Biochemist: The target is the exodeoxyribonuclease 7 small subunit from Bacillales, or possibly one domain of it: MDKIELLTDDQINALAFEQAIERLENIVDRLESGNVPLEIAIDLFQEGMKLAKRCHKKLENIELKIETLLEEDGEIIKKPFEYEELHKE

The starting nanobody, numbered sequentially along the chain, is: QVQLVESGGGLVQAGGSLRLSCAASGRSISTLDMGWFRQAPGKEREFVAAIRWLGGSTYYADSVKGRFTISRDNAKNTVYLQMNSLKPEDTAVYYCAALAVSTTDDFPEEYFDYWGQGTQVTVSS

Folding the sequences together gives this model.
């Protein structure tokens, strides 16, 4: 395989969460097959790291929103505090 | 990991139409490039059509341009090949295939990661 088409940072940032996970799985499968020249494998690994980081950030944001919602009951104290959300008992 | 199963093949008269389906299971096709290849008796397998997952661009062999249309339905995890104005030369076993990481210019068959079992299309004169 002479050339593969990597995603740009903008394309990665535009992916839906589920698509980012699926793309990460595709990259892992290709790397595990072992049928990839070293320089292509490095590029795929770097894209995989960017995808993983984006997925992690989206999960963190979801966790913060859930904690903020639960704070209204006073049963669970949420940290950290989200800047843009209004939260009242 | 991805299993592909073609259906919709059969016998059709020249000038007729047929729609092939490729049902995927195991994983979603939403980030896979999907393609169709065909192999006539005694000939090498040849590229027919492909559709990119990102942007949805479609590609066709010259012999089928204007007559065949590839499409995908990610919600049904299925790829289609609408074949119109069929000719006896279109007689072949048609294979669905998937490419996990896109290639830049073309769709060399040796780079496709997953293949279906094929479905027979026979066009009579």

Structural biologist: Every structure and every effect on binding here is a computational prediction, not a measurement.

Biochemist: In terms of binding, is the nanobody mutant Leu32Asp + Asp113Glu an improvement or a regression over the starting sequence?

Structural biologist: Neither; it is predicted to perform on par, so the parent sequence stays. Position 32 in CDR1 only grazes the target's Asn26 either way. In CDR3, the longer Glu113 loses the salt bridge Asp113 makes with the target's Arg30. The binder's Arg27 also loses its salt bridges, while Val101 gains contact with the target's Asn26. These changes don't readily explain the even result.

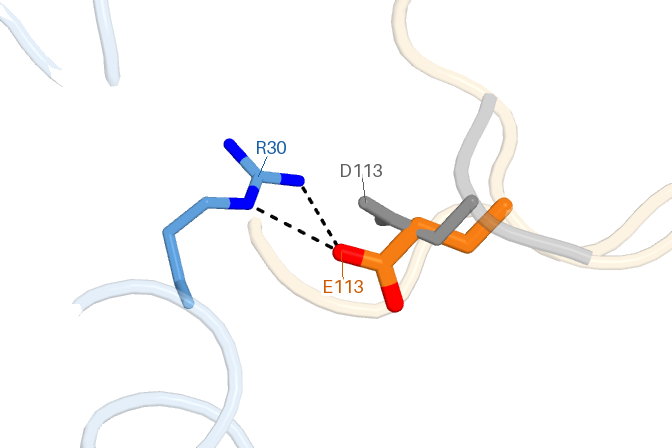
Asp113Glu beside the target's Arg30, with the old side chain gray, the new one orange and target residues blue. These views use one predicted model apiece and draw its polar contacts as dashes; the text follows the consensus of the predictions, so the two can differ.

Biochemist: Is it true that Ser28Trp + Thr31Asp + Leu54Gly would leave binding unaffected?

Structural biologist: No, predicted binding drops sharply, and the mutant has no reliable placement. In the parent sequence, Ser28 hydrogen-bonds to the target's Glu22, Thr31 lies against its Gln19 and Glu22 and hydrogen-bonds to Asn26, and Leu54 in CDR2 touches its Gln11. An aspartate beside Glu22 could be repelled, but the added bulk at 28 or lost side chain at 54 could also be responsible.

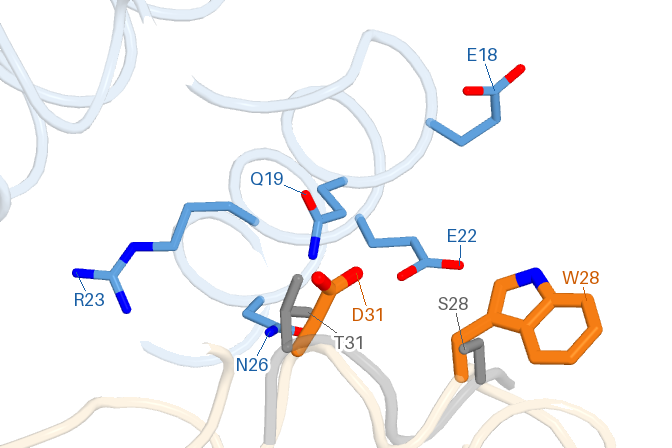
Thr31Asp and Ser28Trp overlaid on the parent pose, near the target's Gln19, Glu22 and Asn26.

Biochemist: Is binding diminished in the Val101Ser mutant?

Structural biologist: Yes, greatly diminished in the prediction, with no dependable pose. Val101 in CDR3 nestles against the target's Ile4, Arg30 and Leu44. Serine is small and polar, so I infer that this largely greasy patch needs a hydrophobic partner.

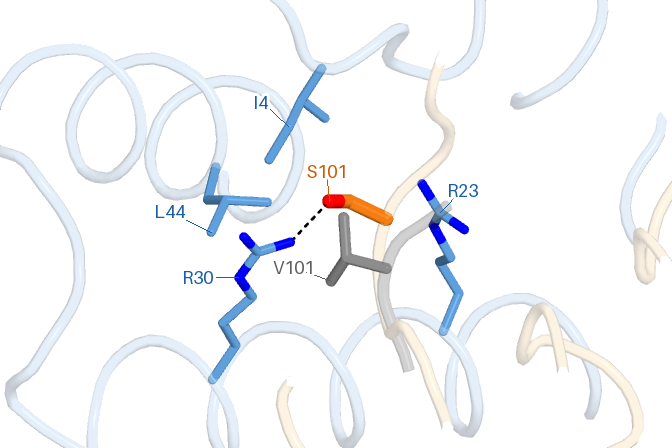
Val101Ser with the target's Ile4, Arg30 and Leu44.

Biochemist: Is Thr31Ser an improvement or a regression?

Structural biologist: A predicted regression, and the binding mode becomes uncertain. Serine keeps a hydroxyl that could bond to the target's Asn26 but lacks threonine's methyl group. That suggests nonpolar bulk near the target's Gln19 and Glu22 matters.

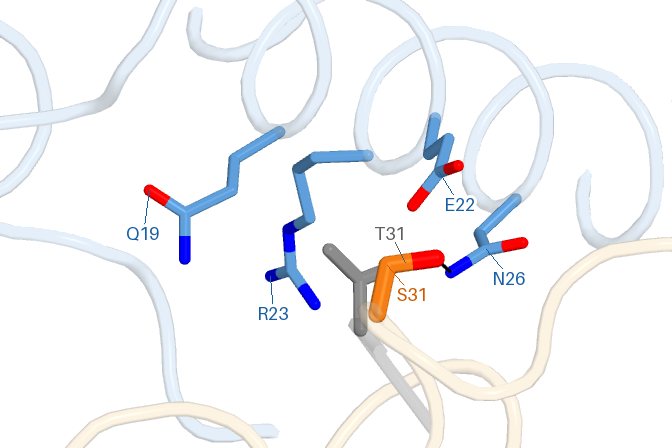
Thr31Ser with the target's Gln19, Glu22 and Asn26.

Biochemist: Would Thr31Leu + Leu54Val + Thr104Pro leave binding unaffected?

Structural biologist: No, binding is predicted to rise, and this becomes the parent sequence. Leu31 gives up the hydrogen bonds to the target's Asn26 and rests on its Gln19 and Arg23. Val54 only skims the target's Gln11. Pro104 trades a hydrogen bond to the target's Lys3 backbone for packing against both Lys3 and Glu5, and may stiffen CDR3. Elsewhere, the binder's Ala100 gains a backbone hydrogen bond to the target's Arg23, while Ser28 and Ser30 lose their bonds to its Glu22. No single replacement can take the credit.

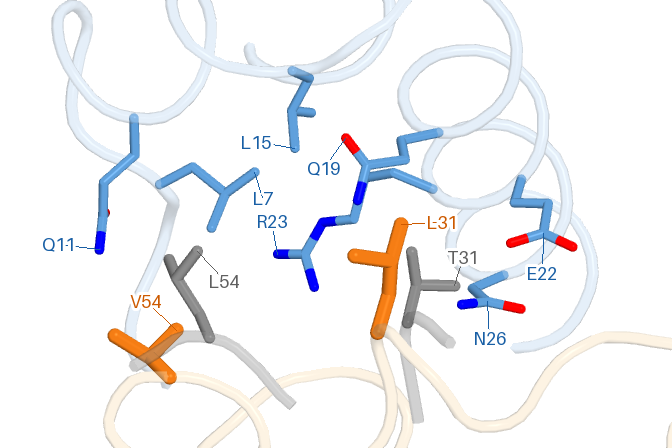
Thr31Leu and Leu54Val with the target's Gln11, Gln19, Arg23 and Asn26.

Biochemist: Does Trp53Phe + Tyr114Lys diminish binding?

Structural biologist: Yes, severely by the prediction, and no credible complex emerges. Trp53 in CDR2 covers the target's Leu7, and Tyr114 in CDR3 both touches and hydrogen-bonds to its Asp29. Phenylalanine offers less hydrophobic surface, and lysine, though opposite in charge to Asp29, lacks the ring. Either loss might matter.

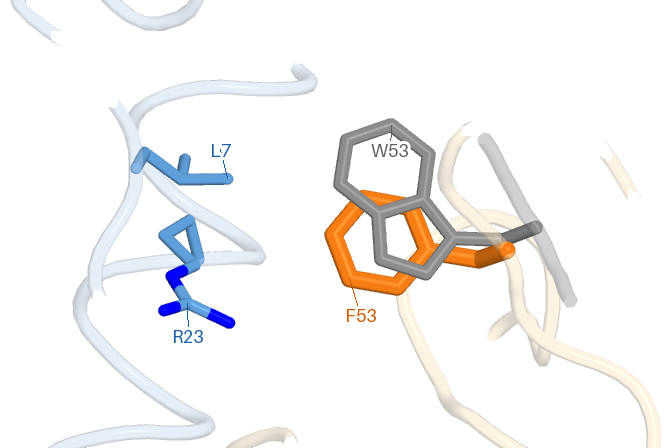
Trp53Phe with the target's Leu7 and Arg23.

Biochemist: Does Pro104Trp improve on the parent sequence or regress?

Structural biologist: It is predicted to regress. Trp104 still lies against the target's Lys3 and Glu5 and adds a backbone hydrogen bond to Lys3, while the binder's Asp106 gains a salt bridge to that lysine. Those gains don't account for the decline; perhaps proline's restraint on the loop is worth more.

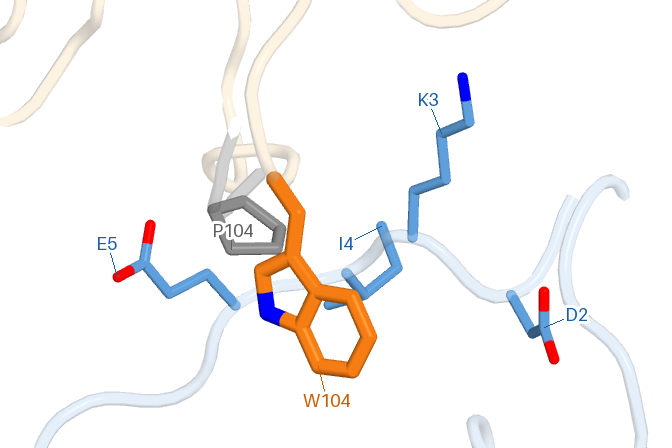
Pro104Trp with the target's Lys3, Ile4 and Glu5.

Biochemist: Is it true that Leu32Thr + Ser102Asn + Tyr111His would make no difference to binding?

Structural biologist: No, computed binding falls steeply, leaving no trustworthy pose. Leu32 is peripheral, but Ser102 pairs backbone to backbone with the target's Glu5. Tyr111 lies on the target's Met1 and hydrogen-bonds to the backbone of Met1 and Asp2, which the shorter histidine may not reach. The three effects can't be separated.

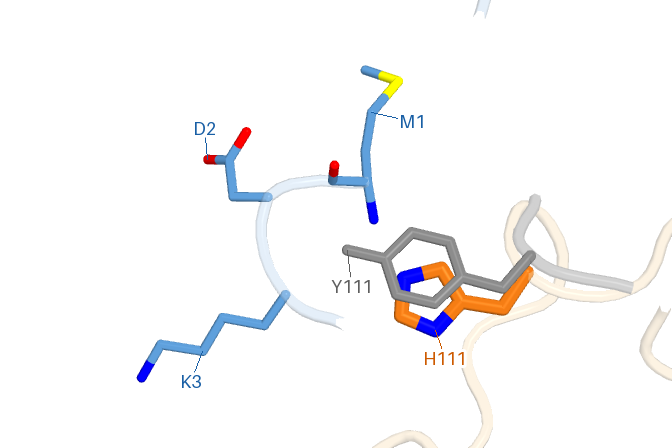
Tyr111His overlaid on the parent pose, with the target's Met1, Asp2 and Lys3.

Biochemist: Is binding weakened in the Thr103Asp mutant?

Structural biologist: Yes, it is predicted to be much weaker, with no convincing placement. Thr103 only brushes the target's Lys3 and Glu5, so lost contacts explain little. A negative charge near Glu5 may be unwelcome, or the loop may need a beta-branched residue to hold its shape.

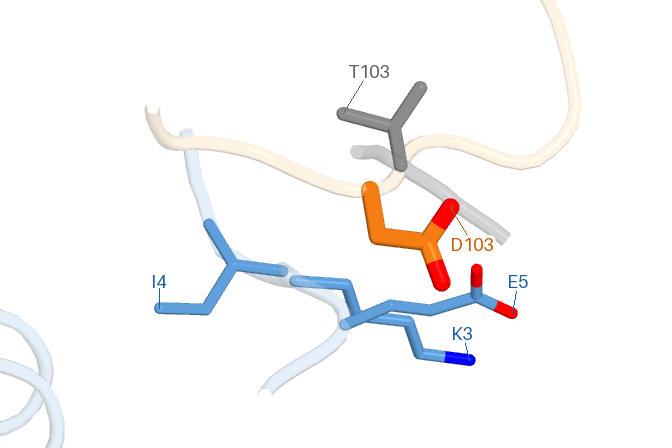
Thr103Asp overlaid on the parent pose, with the target's Lys3, Ile4 and Glu5.

Biochemist: Is Arg27Glu + Ser30Asn + Ser102Leu a step forward or back?

Structural biologist: A large step back in the prediction, with the pose unresolved. The binder's Arg27 in CDR1 forms salt bridges with the target's Glu25 and Asp29, so glutamate would put like charges together. That is a plausible cause, though untested alone. Ser30 makes little contact, but leucine at 102 could disturb the backbone pairing with the target's Glu5.

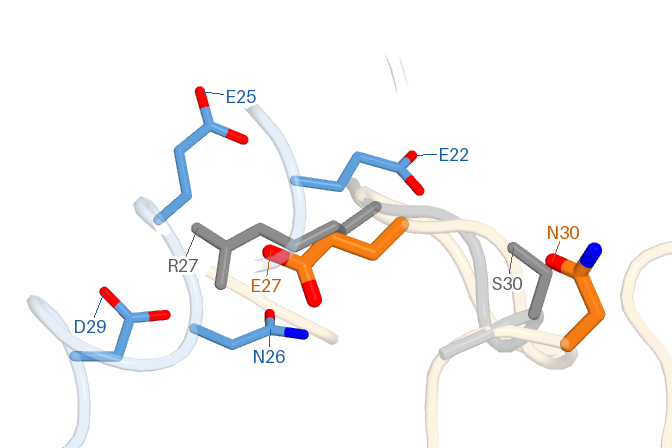
Arg27Glu and Ser30Asn overlaid on the parent pose, with the target's Glu22, Glu25 and Asp29.

Biochemist: Would binding be unaffected by Leu31Thr + Pro104Thr?

Structural biologist: No, it is expected to drop. Both positions revert to their starting residues. Thr31 recovers its hydrogen bonds to the target's Asn26 but leaves Arg23, and Thr104 exchanges packing on the target's Lys3 for a backbone hydrogen bond. So Val54 alone apparently doesn't carry the earlier gain, which points to Leu31, Pro104 or both.

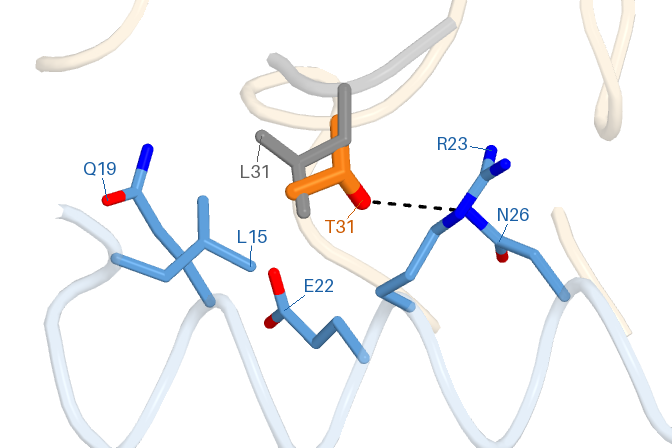
Leu31Thr with the target's Gln19, Arg23 and Asn26.

Biochemist: Is binding diminished with Thr103Lys + Pro104Phe + Tyr114Asp?

Structural biologist: Yes, heavily, the prediction says, and it settles on no clear pose. Lys103 puts a positive charge near the target's Lys3, Phe104 removes the proline beside it, and Asp114 replaces a hydrogen-bond donor to the target's Asp29 with a like charge. Any of these could contribute.

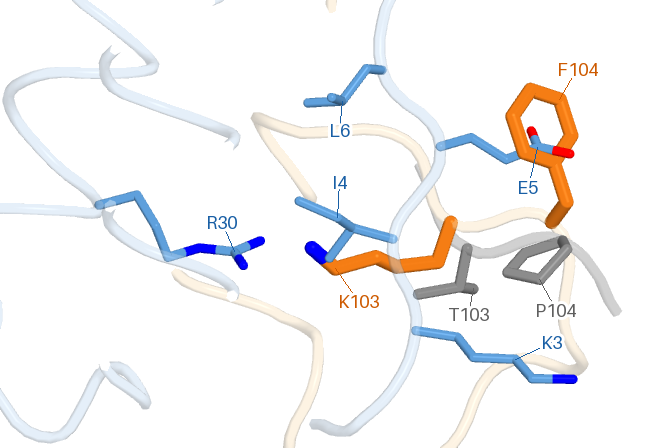
Pro104Phe and Thr103Lys overlaid on the parent pose, with the target's Lys3, Ile4 and Glu5.

Biochemist: Is Ala100Leu an improvement or a regression?

Structural biologist: A predicted improvement, and it is carried forward. Ala100 in CDR3 touches the target's Asn26 and makes a backbone hydrogen bond to its Arg23. Leucine loses that bond but spreads across Asn26, Asp29 and Arg30 on the target's helix. Even polar side chains have nonpolar stems, and covering them probably outweighs the packing lost by the binder's Asp113 and Tyr114.

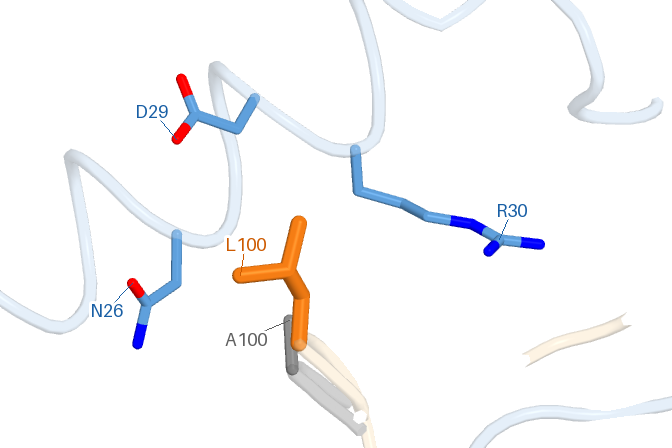
Ala100Leu with the target's Asn26, Asp29 and Arg30.

Biochemist: Is it true that Arg27Asn + Thr103Asn + Tyr111Phe would leave binding as it is?

Structural biologist: No, modelled binding falls a long way, and no pose is reliable. Asn27 can't keep arginine's salt bridge to the target's Asp29, and Phe111 lacks the hydroxyl for bonding to the target's Met1 backbone. Asn103 also removes a beta-branched residue at the edge of the interface. Which loss dominates is unclear.

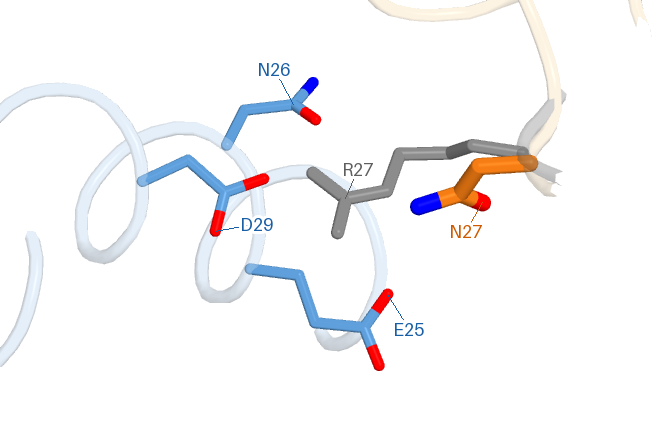
Arg27Asn overlaid on the parent pose, with the target's Glu25, Asn26 and Asp29.

Biochemist: Does binding suffer in the Leu100Arg + Ser102Gly mutant?

Structural biologist: Yes, badly in the prediction, with no well-defined complex. Arginine puts a positive charge where leucine lies against the target's Arg30, although Asp29 is also close. Glycine could still pair with the target's Glu5 backbone, but may loosen the loop. Neither replacement is tested alone.

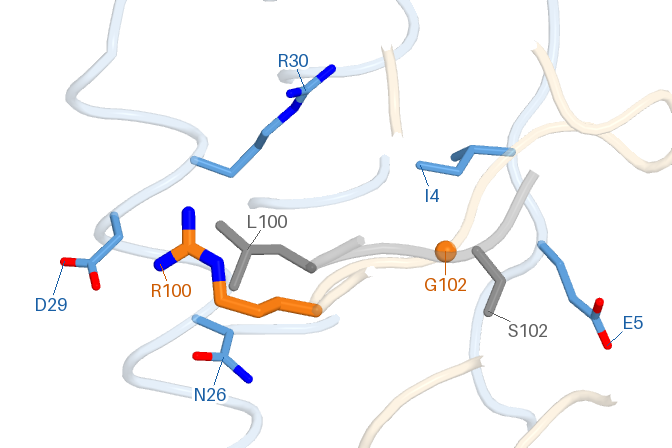
Leu100Arg and Ser102Gly with the target's Glu5, Asn26, Asp29 and Arg30.

Biochemist: Is Val54Leu better or worse than the parent sequence?

Structural biologist: Neither; predicted binding is on par, and Val54 stays. Both side chains only graze the target's Leu7 and Gln11, so the extra carbon seems to find little to hold.

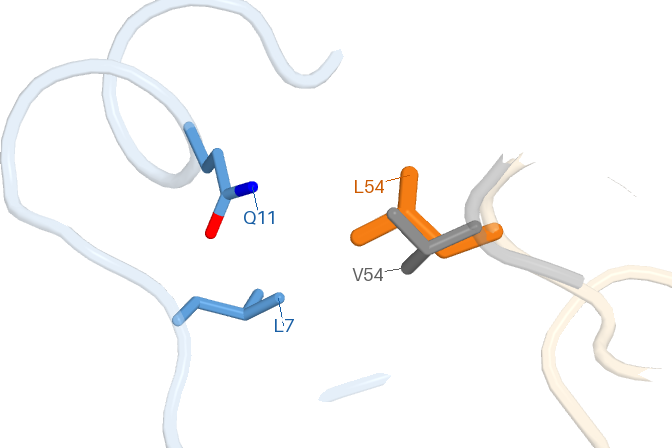
Val54Leu with the target's Leu7 and Gln11.

Biochemist: Would Leu31Thr + Val101Ile leave binding unchanged?

Structural biologist: No, it is predicted to rise, making this the new parent sequence. Thr31 gives up packing on the target's Glu22 and Arg23 and regains hydrogen bonds to its Asn26. Ile101 keeps valine's contacts with the target's Ile4, Arg30 and Leu44 and also reaches its Ile27. Fuller hydrophobic packing would fit the serine result at 101, but the two replacements aren't separated.

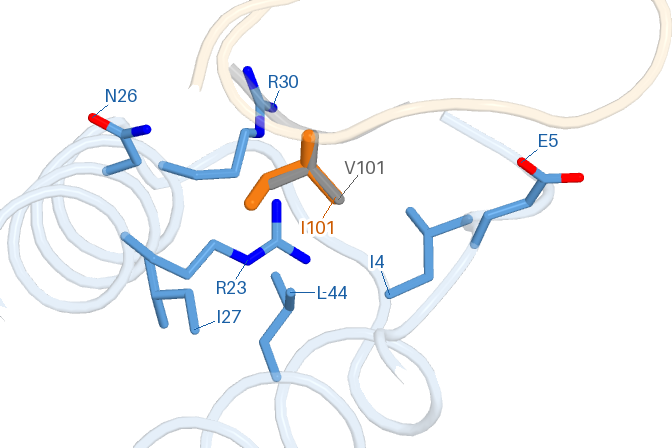
Val101Ile with the target's Ile4, Ile27, Arg30 and Leu44.

Biochemist: Is binding diminished by Thr103Val?

Structural biologist: No, it is undiminished in the prediction, though no better, so Thr103 stays. Valine has nearly the same shape and likewise just skims the target's Lys3 and Glu5. The hydroxyl looks dispensable, and beside the aspartate result this suggests an uncharged, branched residue suits the position.

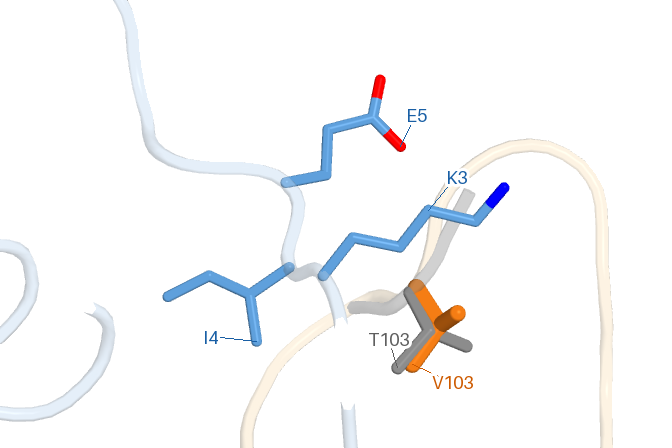
Thr103Val with the target's Lys3, Ile4 and Glu5.

Biochemist: Which design is best overall?

Structural biologist: The one carrying Leu54Val + Ala100Leu + Val101Ile + Thr104Pro relative to the start. It is predicted to bind far better than the starting nanobody, though confidence in its interface is only moderate.

Its sequence is: QVQLVESGGGLVQAGGSLRLSCAASGRSISTLDMGWFRQAPGKEREFVAAIRWVGGSTYYADSVKGRFTISRDNAKNTVYLQMNSLKPEDTAVYYCAALLISTPDDFPEEYFDYWGQGTQVTVSS

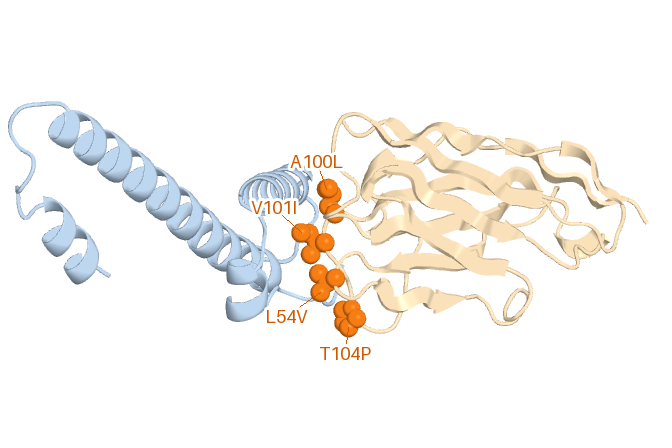
The final complex, with the target pale blue, the binder pale orange and side chains that differ from the start as orange spheres.

Biochemist: What does this target want from a binder?

Structural biologist: The predictions favor a hydrophobic center in CDR3: leucine at 100 across the target's Asn26, Asp29 and Arg30, and a branched nonpolar residue at 101 against its Ile4, Ile27 and Leu44. Along the target's N-terminal stretch, they favor Ser102 pairing with the Glu5 backbone, threonine or valine at 103, and proline at 104. In CDR1, threonine or leucine at 31 features in the better designs, while position 54 in CDR2 accepts valine or leucine.

Around that center, the binder's Arg27 meets the target's Glu25 and Asp29, Trp53 covers Leu7 and Leu15, Tyr111 rests on Met1, and Tyr114 bonds to Asp29. These four look worth keeping, although they are only ever replaced in combinations. Asp113 bridges to the target's Arg30 but seems less critical.

The predictions argue against serine at 31 or 101, aspartate at 103 and tryptophan at 104, and, less directly, against acidic residues facing the target's Glu22, Glu25 and Asp29.